Substitutions in a minibinder directed at a cyanobacterial restriction endonuclease

The target was a restriction endonuclease from Cyanobacteriota, or possibly one domain of it.

Target sequence: MLTKANEIYTLLIENQITKNQGDITFDFLNISIKINEKSAVGDLFQEWLAEWMRQQGIKFRIKQNSQEFPDFLLDEDSNTKDLLEIKTFYSSPNFDVANFEAYCDSLTKQAYRLDADYLIFSYDINNYKFQIKEVWLKKIWEITGKSKKYPIRCQAKRNVIYNIRPVAWYSARNKYKPFKSRLDFVTALHDTLMQYHITQEDSHNWLEKVKNNYWDHTQVEL

Starting minibinder sequence: DEEKEKEIRELKWDFLFQVSQLIEKYDEKAENNGPGGLTIKDYKNFIYTFKKFYNKFKKYVKKVLQ

Modelled complex:
Amino acid sequence: MLTKANEIYTLLIENQITKNQGDITFDFLNISIKINEKSAVGDLFQEWLAEWMRQQGIKFRIKQNSQEFPDFLLDEDSNTKDLLEIKTFYSSPNFDVANFEAYCDSLTKQAYRLDADYLIFSYDINNYKFQIKEVWLKKIWEITGKSKKYPIRCQAKRNVIYNIRPVAWYSARNKYKPFKSRLDFVTALHDTLMQYHITQEDSHNWLEKVKNNYWDHTQVEL
Amino acid sequence: DEEKEKEIRELKWDFLFQVSQLIEKYDEKAENNGPGGLTIKDYKNFIYTFKKFYNKFKKYVKKVLQ
């Protein structure tokens, strides 16, 4: 089914988000400055997007804890449908998709997260001018893939996996292609858990739990 | 033209992606080695690989522009 995120994506393209240039300003006590700082752009853009959506008449909710998944609840009533996540990057598309252990754990109780939409923005900020260079609407399996060391590309140190990270989904030159399906992605997560040396009692049963939870929430086989 | 600009942008992202992976590799190595981290040889290998990625990037950009 086409999602509310698809409508938002189409509206962004129709409103030429990649063809416009702007400023980021901070106004306080009659002093106004322009921002040429990259570190806060993601949060600022997300606030801009929320206001833009309101002006388009798009209804959504935001959780009180802004660090909680998802960034936006696009369904007026459901906390499990039409989940939207926002990702931005300036230079390298090597952003953190999700914390590996937390994400895997969440799927045993919240497997509907697998269907969340990701709106991904490439931005540039140069000489105090802000631009969106490209926008993608993707599912999590469409931006992730295998790596040499693990069945899913991730950040790891001392055999401890921290973050799931993307493959170069945008590139035809990419050595590691995105996963082709939700099930392929979940299978890769399971294989990574089995390979990962932190022993949790549930690692062998994790996949069955995720499949059952997904069915319970969606009435669709994984 | 817009198609060339997009292709060059993607080539830049490819290069930066490779650099990010290279940094991740050596950060992991430093972490595994504990105090002292990376050797002089490690830094030389990092620089060598970085230059290889950069030279490849420059070569591809030239092909697009010509």
């Amino acid at each position: 089914m086409l999602t509310k995120a698809n409508e938002i994506y189409t509206l962004l393209i129709e409103n030429q988000i990649t063809k416009n240039q702007g400023d980021i300003t901070f106004d306080f006590l009659n002093i106004s400055i322009k921002i040429n700082e990259k570190s806060a752009v993601g949060d600022l853009f997300q606030e801009w997007l929320a206001e833009w959506m309101r002006q388009q008449g798009i209804k959504f909710r935001i959780k009180q804890n802004s660090q909680e998944f998802p960034d936006f609840l696009l369904d007026e009533d459901s906390n499990t449908k039409d989940l939207l996540e926002i990702k931005t990057f300036y230079s390298s598309p090597n952003f953190d998709v999700a914390n590996f252990e937390a994400y895997c754990d969440s799927l045993t109780k919240q497997a509907y997260r697998l269907d969340a939409d990701y709106l991904i923005f490439s931005y540039d900020i140069n000489n105090y001018k802000f631009q969106i260079k490209e926008v993608w609407l993707k599912k999590i399996w469409e931006i992730t893939g295998k790596s040499k060391k693990y069945p899913i590309r991730c950040q790891a140190k001392r055999n401890v996996i921290y973050n799931i990270r993307p493959v170069a989904w945008y590139s035809a030159r990419n050595k590691y292609k995105p996963f082709k399906s939700r099930l392929d992605f979940v299978t890769a997560l399971h294989d990574t858990l089995m390979q990962y040396h932190i022993t949790q009692e549930d690692s062998h049963n994790w996949l069955e739990k995720v499949k059952n939870n997904y069915w319970d929430h969606t009435q669709v086989e994984l | 033209d817009e198609e060339k600009e997009k292709e060059i942008r993607e080539l830049k992202w490819d290069f930066l992606f490779q650099v990010s992976q290279l940094i991740e590799k050596y950060d992991e190595k430093a972490e595994n080695n504990g105090p002292g981290g990376l050797t002089i040889k490690d830094y030389k290998n990092f620089i060598y690989t970085f230059k290889k990625f950069y030279n490849k990037f420059k070569k591809y950009v030239k092909k697009v522009l010509q």

All structures and binding effects described here were computed rather than measured, and would have to be checked by experiment.

The first variant, F17Q+E28Y, was predicted to weaken binding relative to the starting design, which served as the initial parent. In the binder's first helix, Phe17 had rested against target Pro93, Asn94, Arg153, Pro166, Val167 and Ala168, while Glu28 had formed a salt bridge with target Lys149. The variant could not be placed reliably. A polar amide may have suited the largely nonpolar patch poorly, but its effect could not be separated from the loss of the acid.

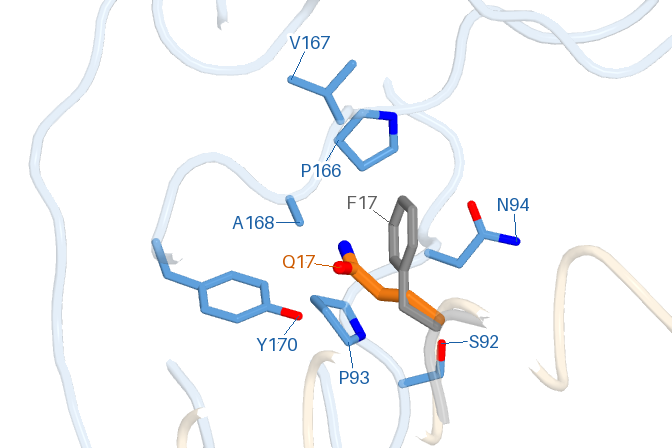
F17Q overlaid on the parent's pose near target Pro93, Asn94 and Ala168, with the old side chain in gray, the new one in orange and target residues in blue. Here and below, any dashes link polar atoms that lie close in one sampled model; the discussion ignores those that don't recur across predictions.

D14A was computed to be unfavorable. Binder Asp14 had hydrogen-bonded to target Tyr170 and Ser171 and paired with Arg173. No dependable pose emerged for the variant, plausibly because a methyl group can replace none of the polar interactions of a carboxylate.

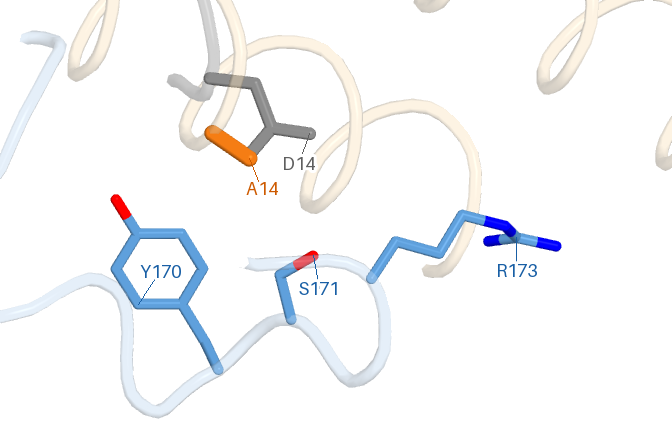
D14A beside target Tyr170, Ser171 and Arg173.

L11M was predicted to be tolerated, and the parent was retained. Binder Leu11 had packed against target Arg173, whereas methionine only grazed it, and binder Glu31 also lost its contact with target Lys157. Neither packing contact appeared to contribute much.

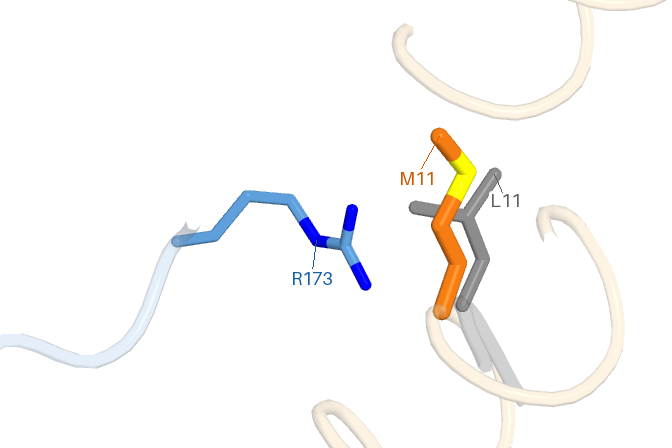
L11M next to target Arg173.

With E24D, predicted affinity stayed about level, and the substitution was not adopted. Binder Glu24 had made a hydrogen bond to target Asn94 and salt bridges to Arg153 and Arg165. Aspartate, shorter by one methylene, merely brushed Arg153. The contacts did not explain why this loss cost so little.

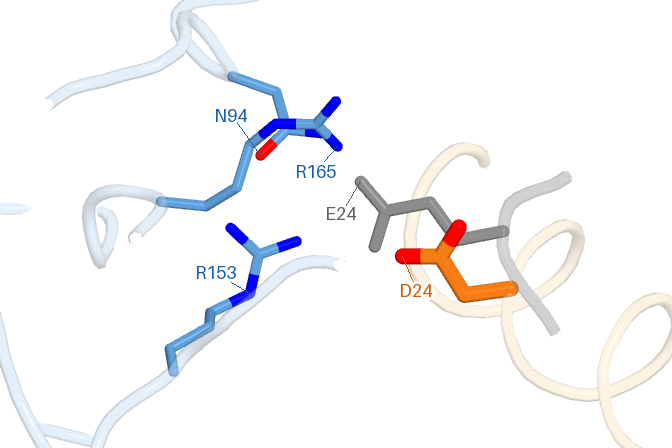
E24D among target Asn94, Arg153 and Arg165.

N32D was computed to be neutral and was set aside. At this position, near the end of the binder's first helix, both asparagine and aspartate made only marginal contact with target Arg158. Placing an acid near an arginine was therefore not enough to create a salt bridge.

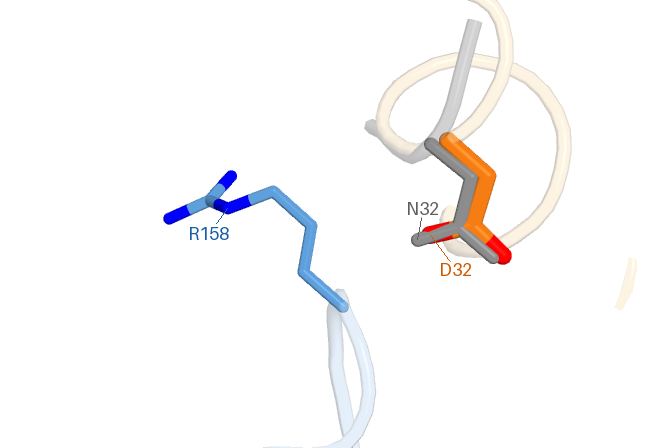
N32D next to target Arg158.

The combination E10M+L11Y+E28M was predicted to be damaging. In the parent, binder Glu10 had lain against target Tyr170 and paired with Arg173, which binder Leu11 also touched, and Glu28 had paired with target Lys149. The variant's binding mode was uncertain. Removal of either acid, or the added bulk at position 11, could have contributed.

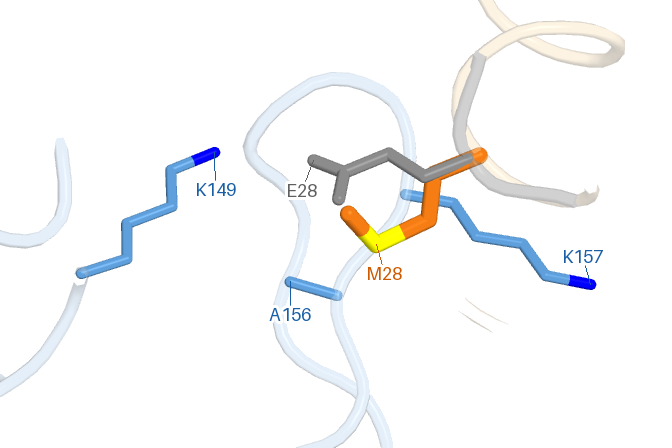
E28M overlaid on the parent's pose near target Lys149, Ala156 and Lys157.

Predicted affinity fell with S20L. Binder Ser20, partway along the first helix, had sat against target Asn94 in a loop. The leucine variant yielded no trustworthy complex, suggesting that the helix approached this loop too closely to admit a larger, nonpolar side chain.

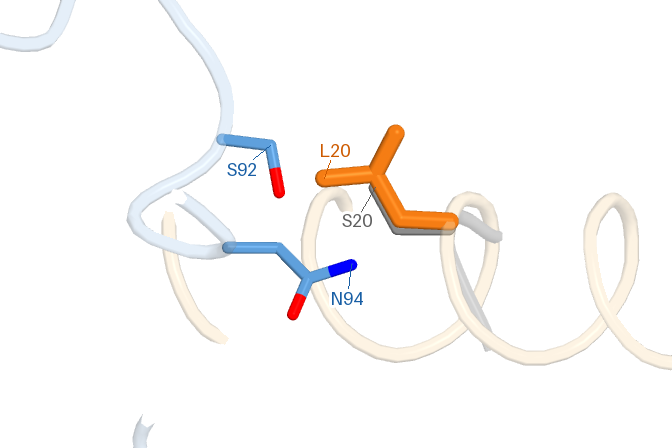
S20L overlaid on the parent's pose beside target Ser92 and Asn94.

For R9W+E10D+E31Y, the modelled interaction became weaker. Binder Arg9 had paired with target Glu134 while lying against the like-charged Lys133, and binder Glu10 and Glu31 had paired with target Arg173 and Arg158, respectively. No reliable arrangement was found for the variant. Exchanging flexible charged residues for bulky aromatics may have been costly, although no single substitution could be blamed.

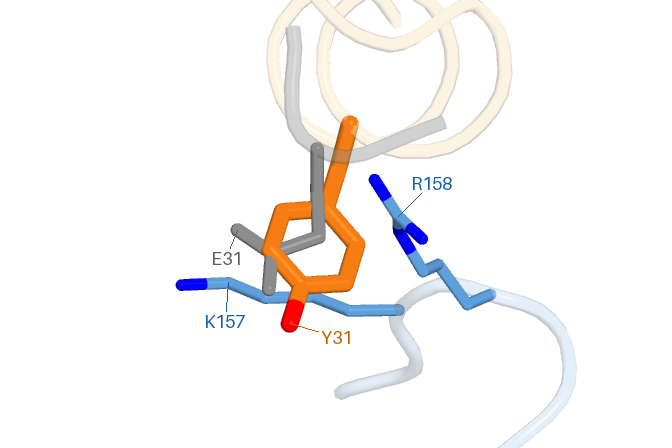
E31Y beside target Lys157 and Arg158.

E31D left predicted binding essentially unchanged and was not carried forward. Binder Glu31 had contacted target Lys157 and engaged Arg158 through both a salt bridge and a hydrogen bond from the binder backbone. Aspartate kept only the packing against Arg158, implying that this ion pair was dispensable.

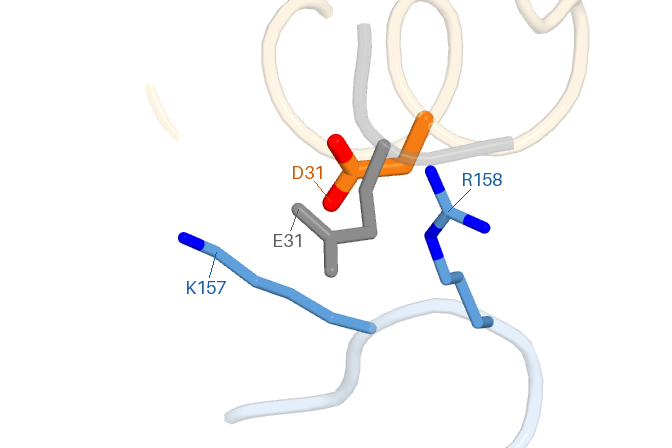
E31D beside target Lys157 and Arg158.

E24Y was predicted to be tolerated, without displacing the parent. Tyrosine gave up the glutamate's links to target Asn94, Arg153 and Arg165, instead lying against Gln155 and Ala156 and hydrogen-bonding to the Ala156 backbone. Binder Gln21 gained hydrogen bonds to target Asn94 and Arg153, binder Glu28 traded target Lys149 for the Arg158 backbone, and binder Leu16 lost contact with target Ser92. These gains and losses apparently cancelled.

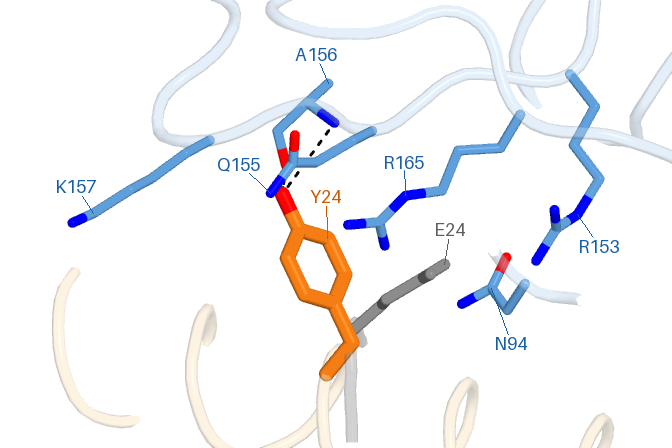
E24Y with target Asn94, Arg153, Gln155, Ala156 and Arg165.

F17L was predicted to strengthen binding, and this variant became the parent. Leucine preserved the packing against target Pro93, Asn94 and Ala168 but relinquished Arg153, Pro166 and Val167. Elsewhere, binder Lys6 came to rest against target Glu134, and binder Asp14 lost its hydrogen bond to target Ser171. A smaller hydrophobe may have fitted between these loops more comfortably than the ring, although the contacts alone did not account for the gain.

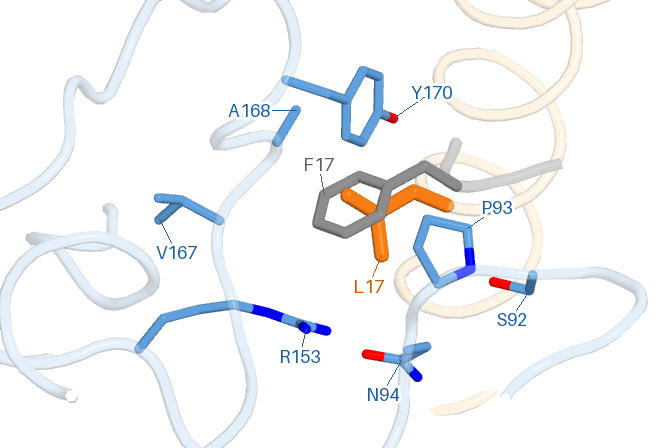
F17L among target Pro93, Asn94, Arg153, Val167 and Ala168.

On the new parent, E10N was computed to make little difference and was not kept. Asparagine still lay against target Tyr170, but lacked both the glutamate's salt bridge to Arg173 and its like-charge approach to Glu134. Losing an attraction together with a repulsion may have left the balance even.

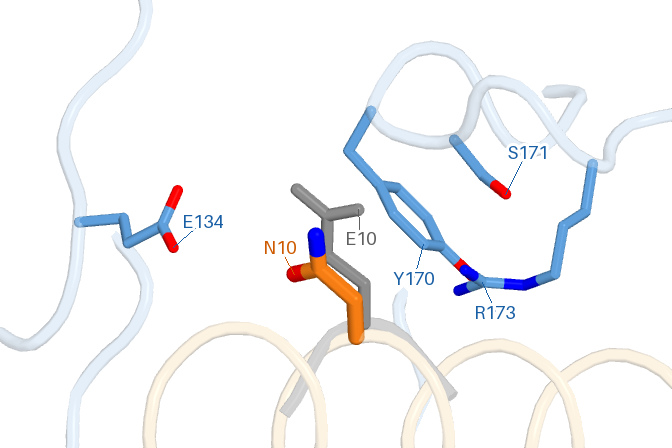
E10N near target Glu134, Tyr170 and Arg173.

L17A lowered predicted affinity. Binder Leu17 had covered target Pro93, Asn94 and Ala168, and the alanine variant could not be positioned with confidence. The benefit of shrinking this side chain thus seemed to have a limit, with a methyl group probably too small to fill the patch.

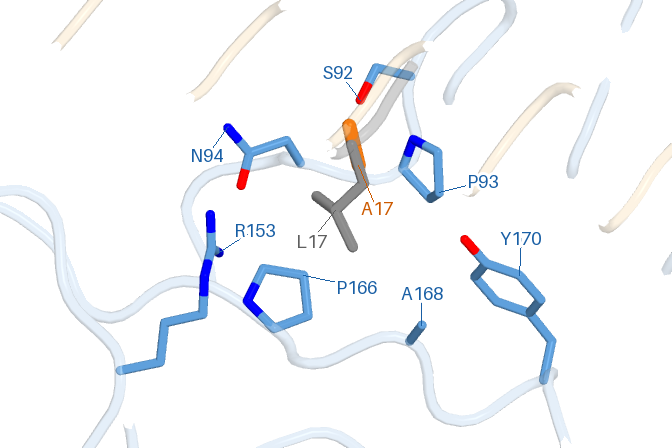
L17A among target Pro93, Asn94 and Ala168.

E2W+W13I+G34Y was predicted to be severely damaging. Binder Trp13 had nestled among target Phe89, Pro93, Ser122, Glu134, Trp136 and Tyr170. Binder Glu2 had paired with target Lys19, whereas Gly34, in a binder loop, had made no persistent contact. The variant had no well-defined pose. An underfilled aromatic pocket was a likely cause, but the lost ion pair or a stiffer loop could also have mattered.

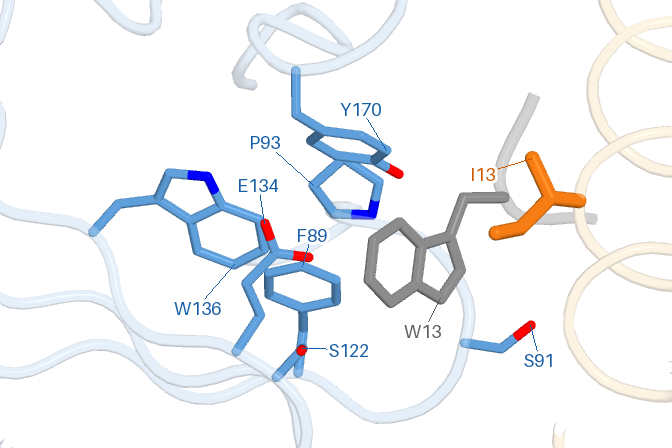
W13I surrounded by target Phe89, Pro93, Ser122, Glu134, Trp136 and Tyr170.

With L16M+E31S, predicted affinity rose sharply, and both substitutions passed into the parent. Binder Met16 touched target Ser92, where leucine had touched both Ser91 and Ser92. Binder Ser31 still lay against target Lys157 and Arg158, but replaced the salt bridge with a hydrogen bond to the Arg158 backbone. Nearby, binder Asn32 gained hydrogen bonds to the backbone of target Arg158 and Asn159, and binder Glu28 bonded to target Tyr150, while binder Lys6 loosened from target Glu134. The short serine may have let the helix end settle against the target's main chain, though its share of the gain was not isolated.

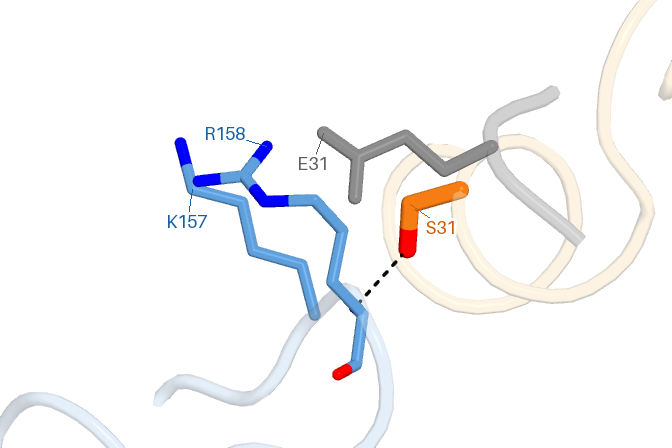
E31S beside target Lys157 and Arg158.

K6M+S20M was computed to be strongly unfavorable. Binder Lys6 had only skimmed target Glu134, whereas Ser20 had hydrogen-bonded to target Ser92 and rested against Asn94. No credible complex was obtained. Together with S20L, this pointed to crowding at position 20, although a contribution from K6M could not be excluded.

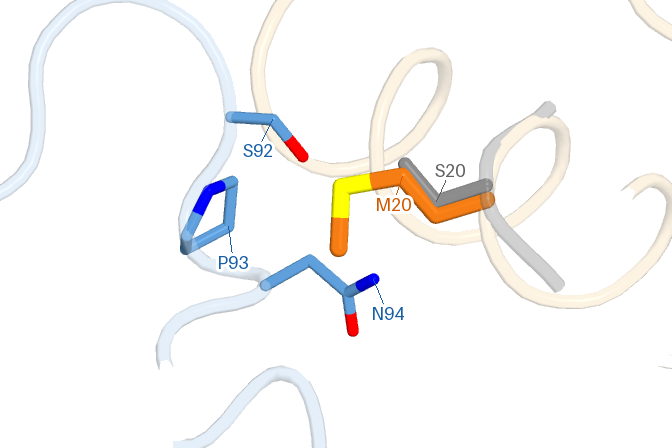
S20M overlaid on the parent's pose near target Ser92, Pro93 and Asn94.

E10V+E24D+K59R was predicted to be advantageous and became the parent. Binder Val10 packed against target Tyr170 and Ser171 without placing a negative charge near Glu134. Target Arg173 lost its salt bridges to binder positions 10 and 14 and paired with binder Glu7 instead. Binder Asp14 regained its hydrogen bond to target Ser171, and the Met16 backbone bonded to target Ser92. In this background, binder Asp24 kept the links to target Asn94 and Arg165 but not the salt bridge to Arg153. Position 59, in the binder's second helix, made no lasting contact with either side chain. Because E24D alone had been neutral in the starting design, valine was a plausible, though unproven, source of the gain.

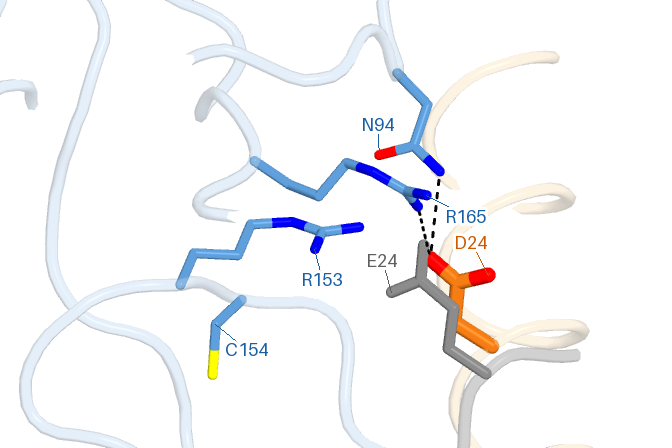
E24D with target Asn94, Arg153, Cys154 and Arg165.

Q21M left the modelled interaction about as strong as before and was not incorporated. Both glutamine and methionine at this binder position lay against target Arg153, suggesting that a side chain of similar length sufficed here with or without the amide.

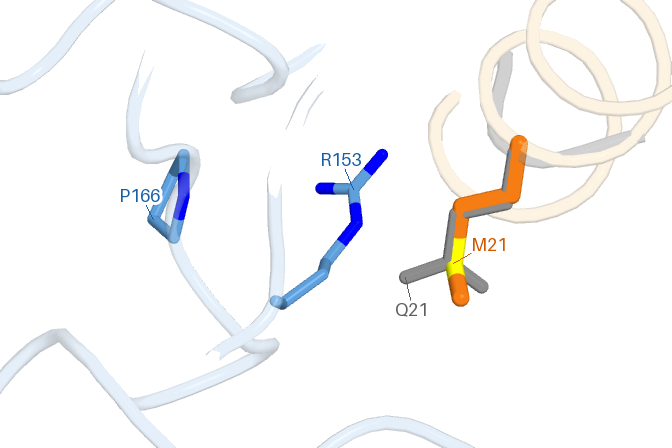
Q21M near target Arg153 and Pro166.

The best design overall carried E10V+L16M+F17L+E24D+E31S+K59R. It was predicted to bind far more strongly than the starting design, and its interface was modelled with confidence.

Final minibinder sequence: DEEKEKEIRVLKWDFMLQVSQLIDKYDEKASNNGPGGLTIKDYKNFIYTFKKFYNKFKRYVKKVLQ

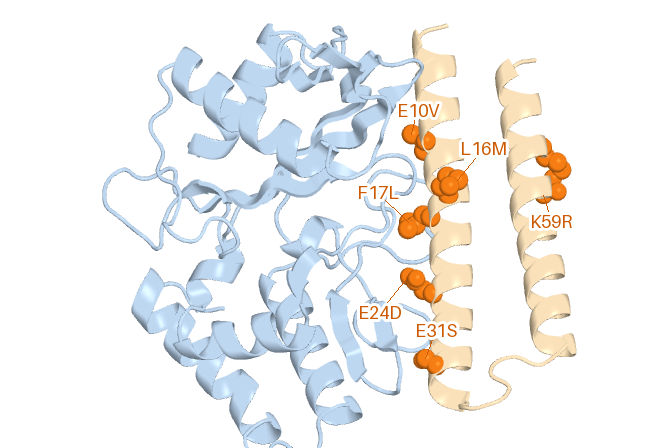
The whole final complex, with the target in pale blue, the binder in pale orange and side chains that differ from the start as orange spheres.

Taken together, the predictions favored a binder that laid one long helix across the target's loops, with a hydrophobic center and polar contacts on either side. Binder Trp13 occupied the pocket lined by target Phe89, Pro93, Trp136 and Tyr170, although its importance was never tested alone. Position 17 did best with a medium-sized hydrophobe, leucine outperforming both phenylalanine and alanine. Asp14 supplied hydrogen bonds to target Tyr170 and Ser171, and position 20 appeared to need a small residue such as serine against target Ser92 and Asn94.

Toward the edges, the favored combinations placed binder Val10 against target Tyr170, Met16 against target Ser92, and Ser31 with Asn32 along the backbone of target Arg158 and Asn159. Acids at binder positions 7, 24 and 28 complemented target Arg173, Arg165 and Lys149, but several individual salt bridges were dispensable, and positions 11, 21 and 24 accepted some variation. The predictions argued against bulk at position 20, against alanine at position 14 or 17 and, less conclusively, against shrinking Trp13 or replacing several charged interface residues with large hydrophobic ones at once.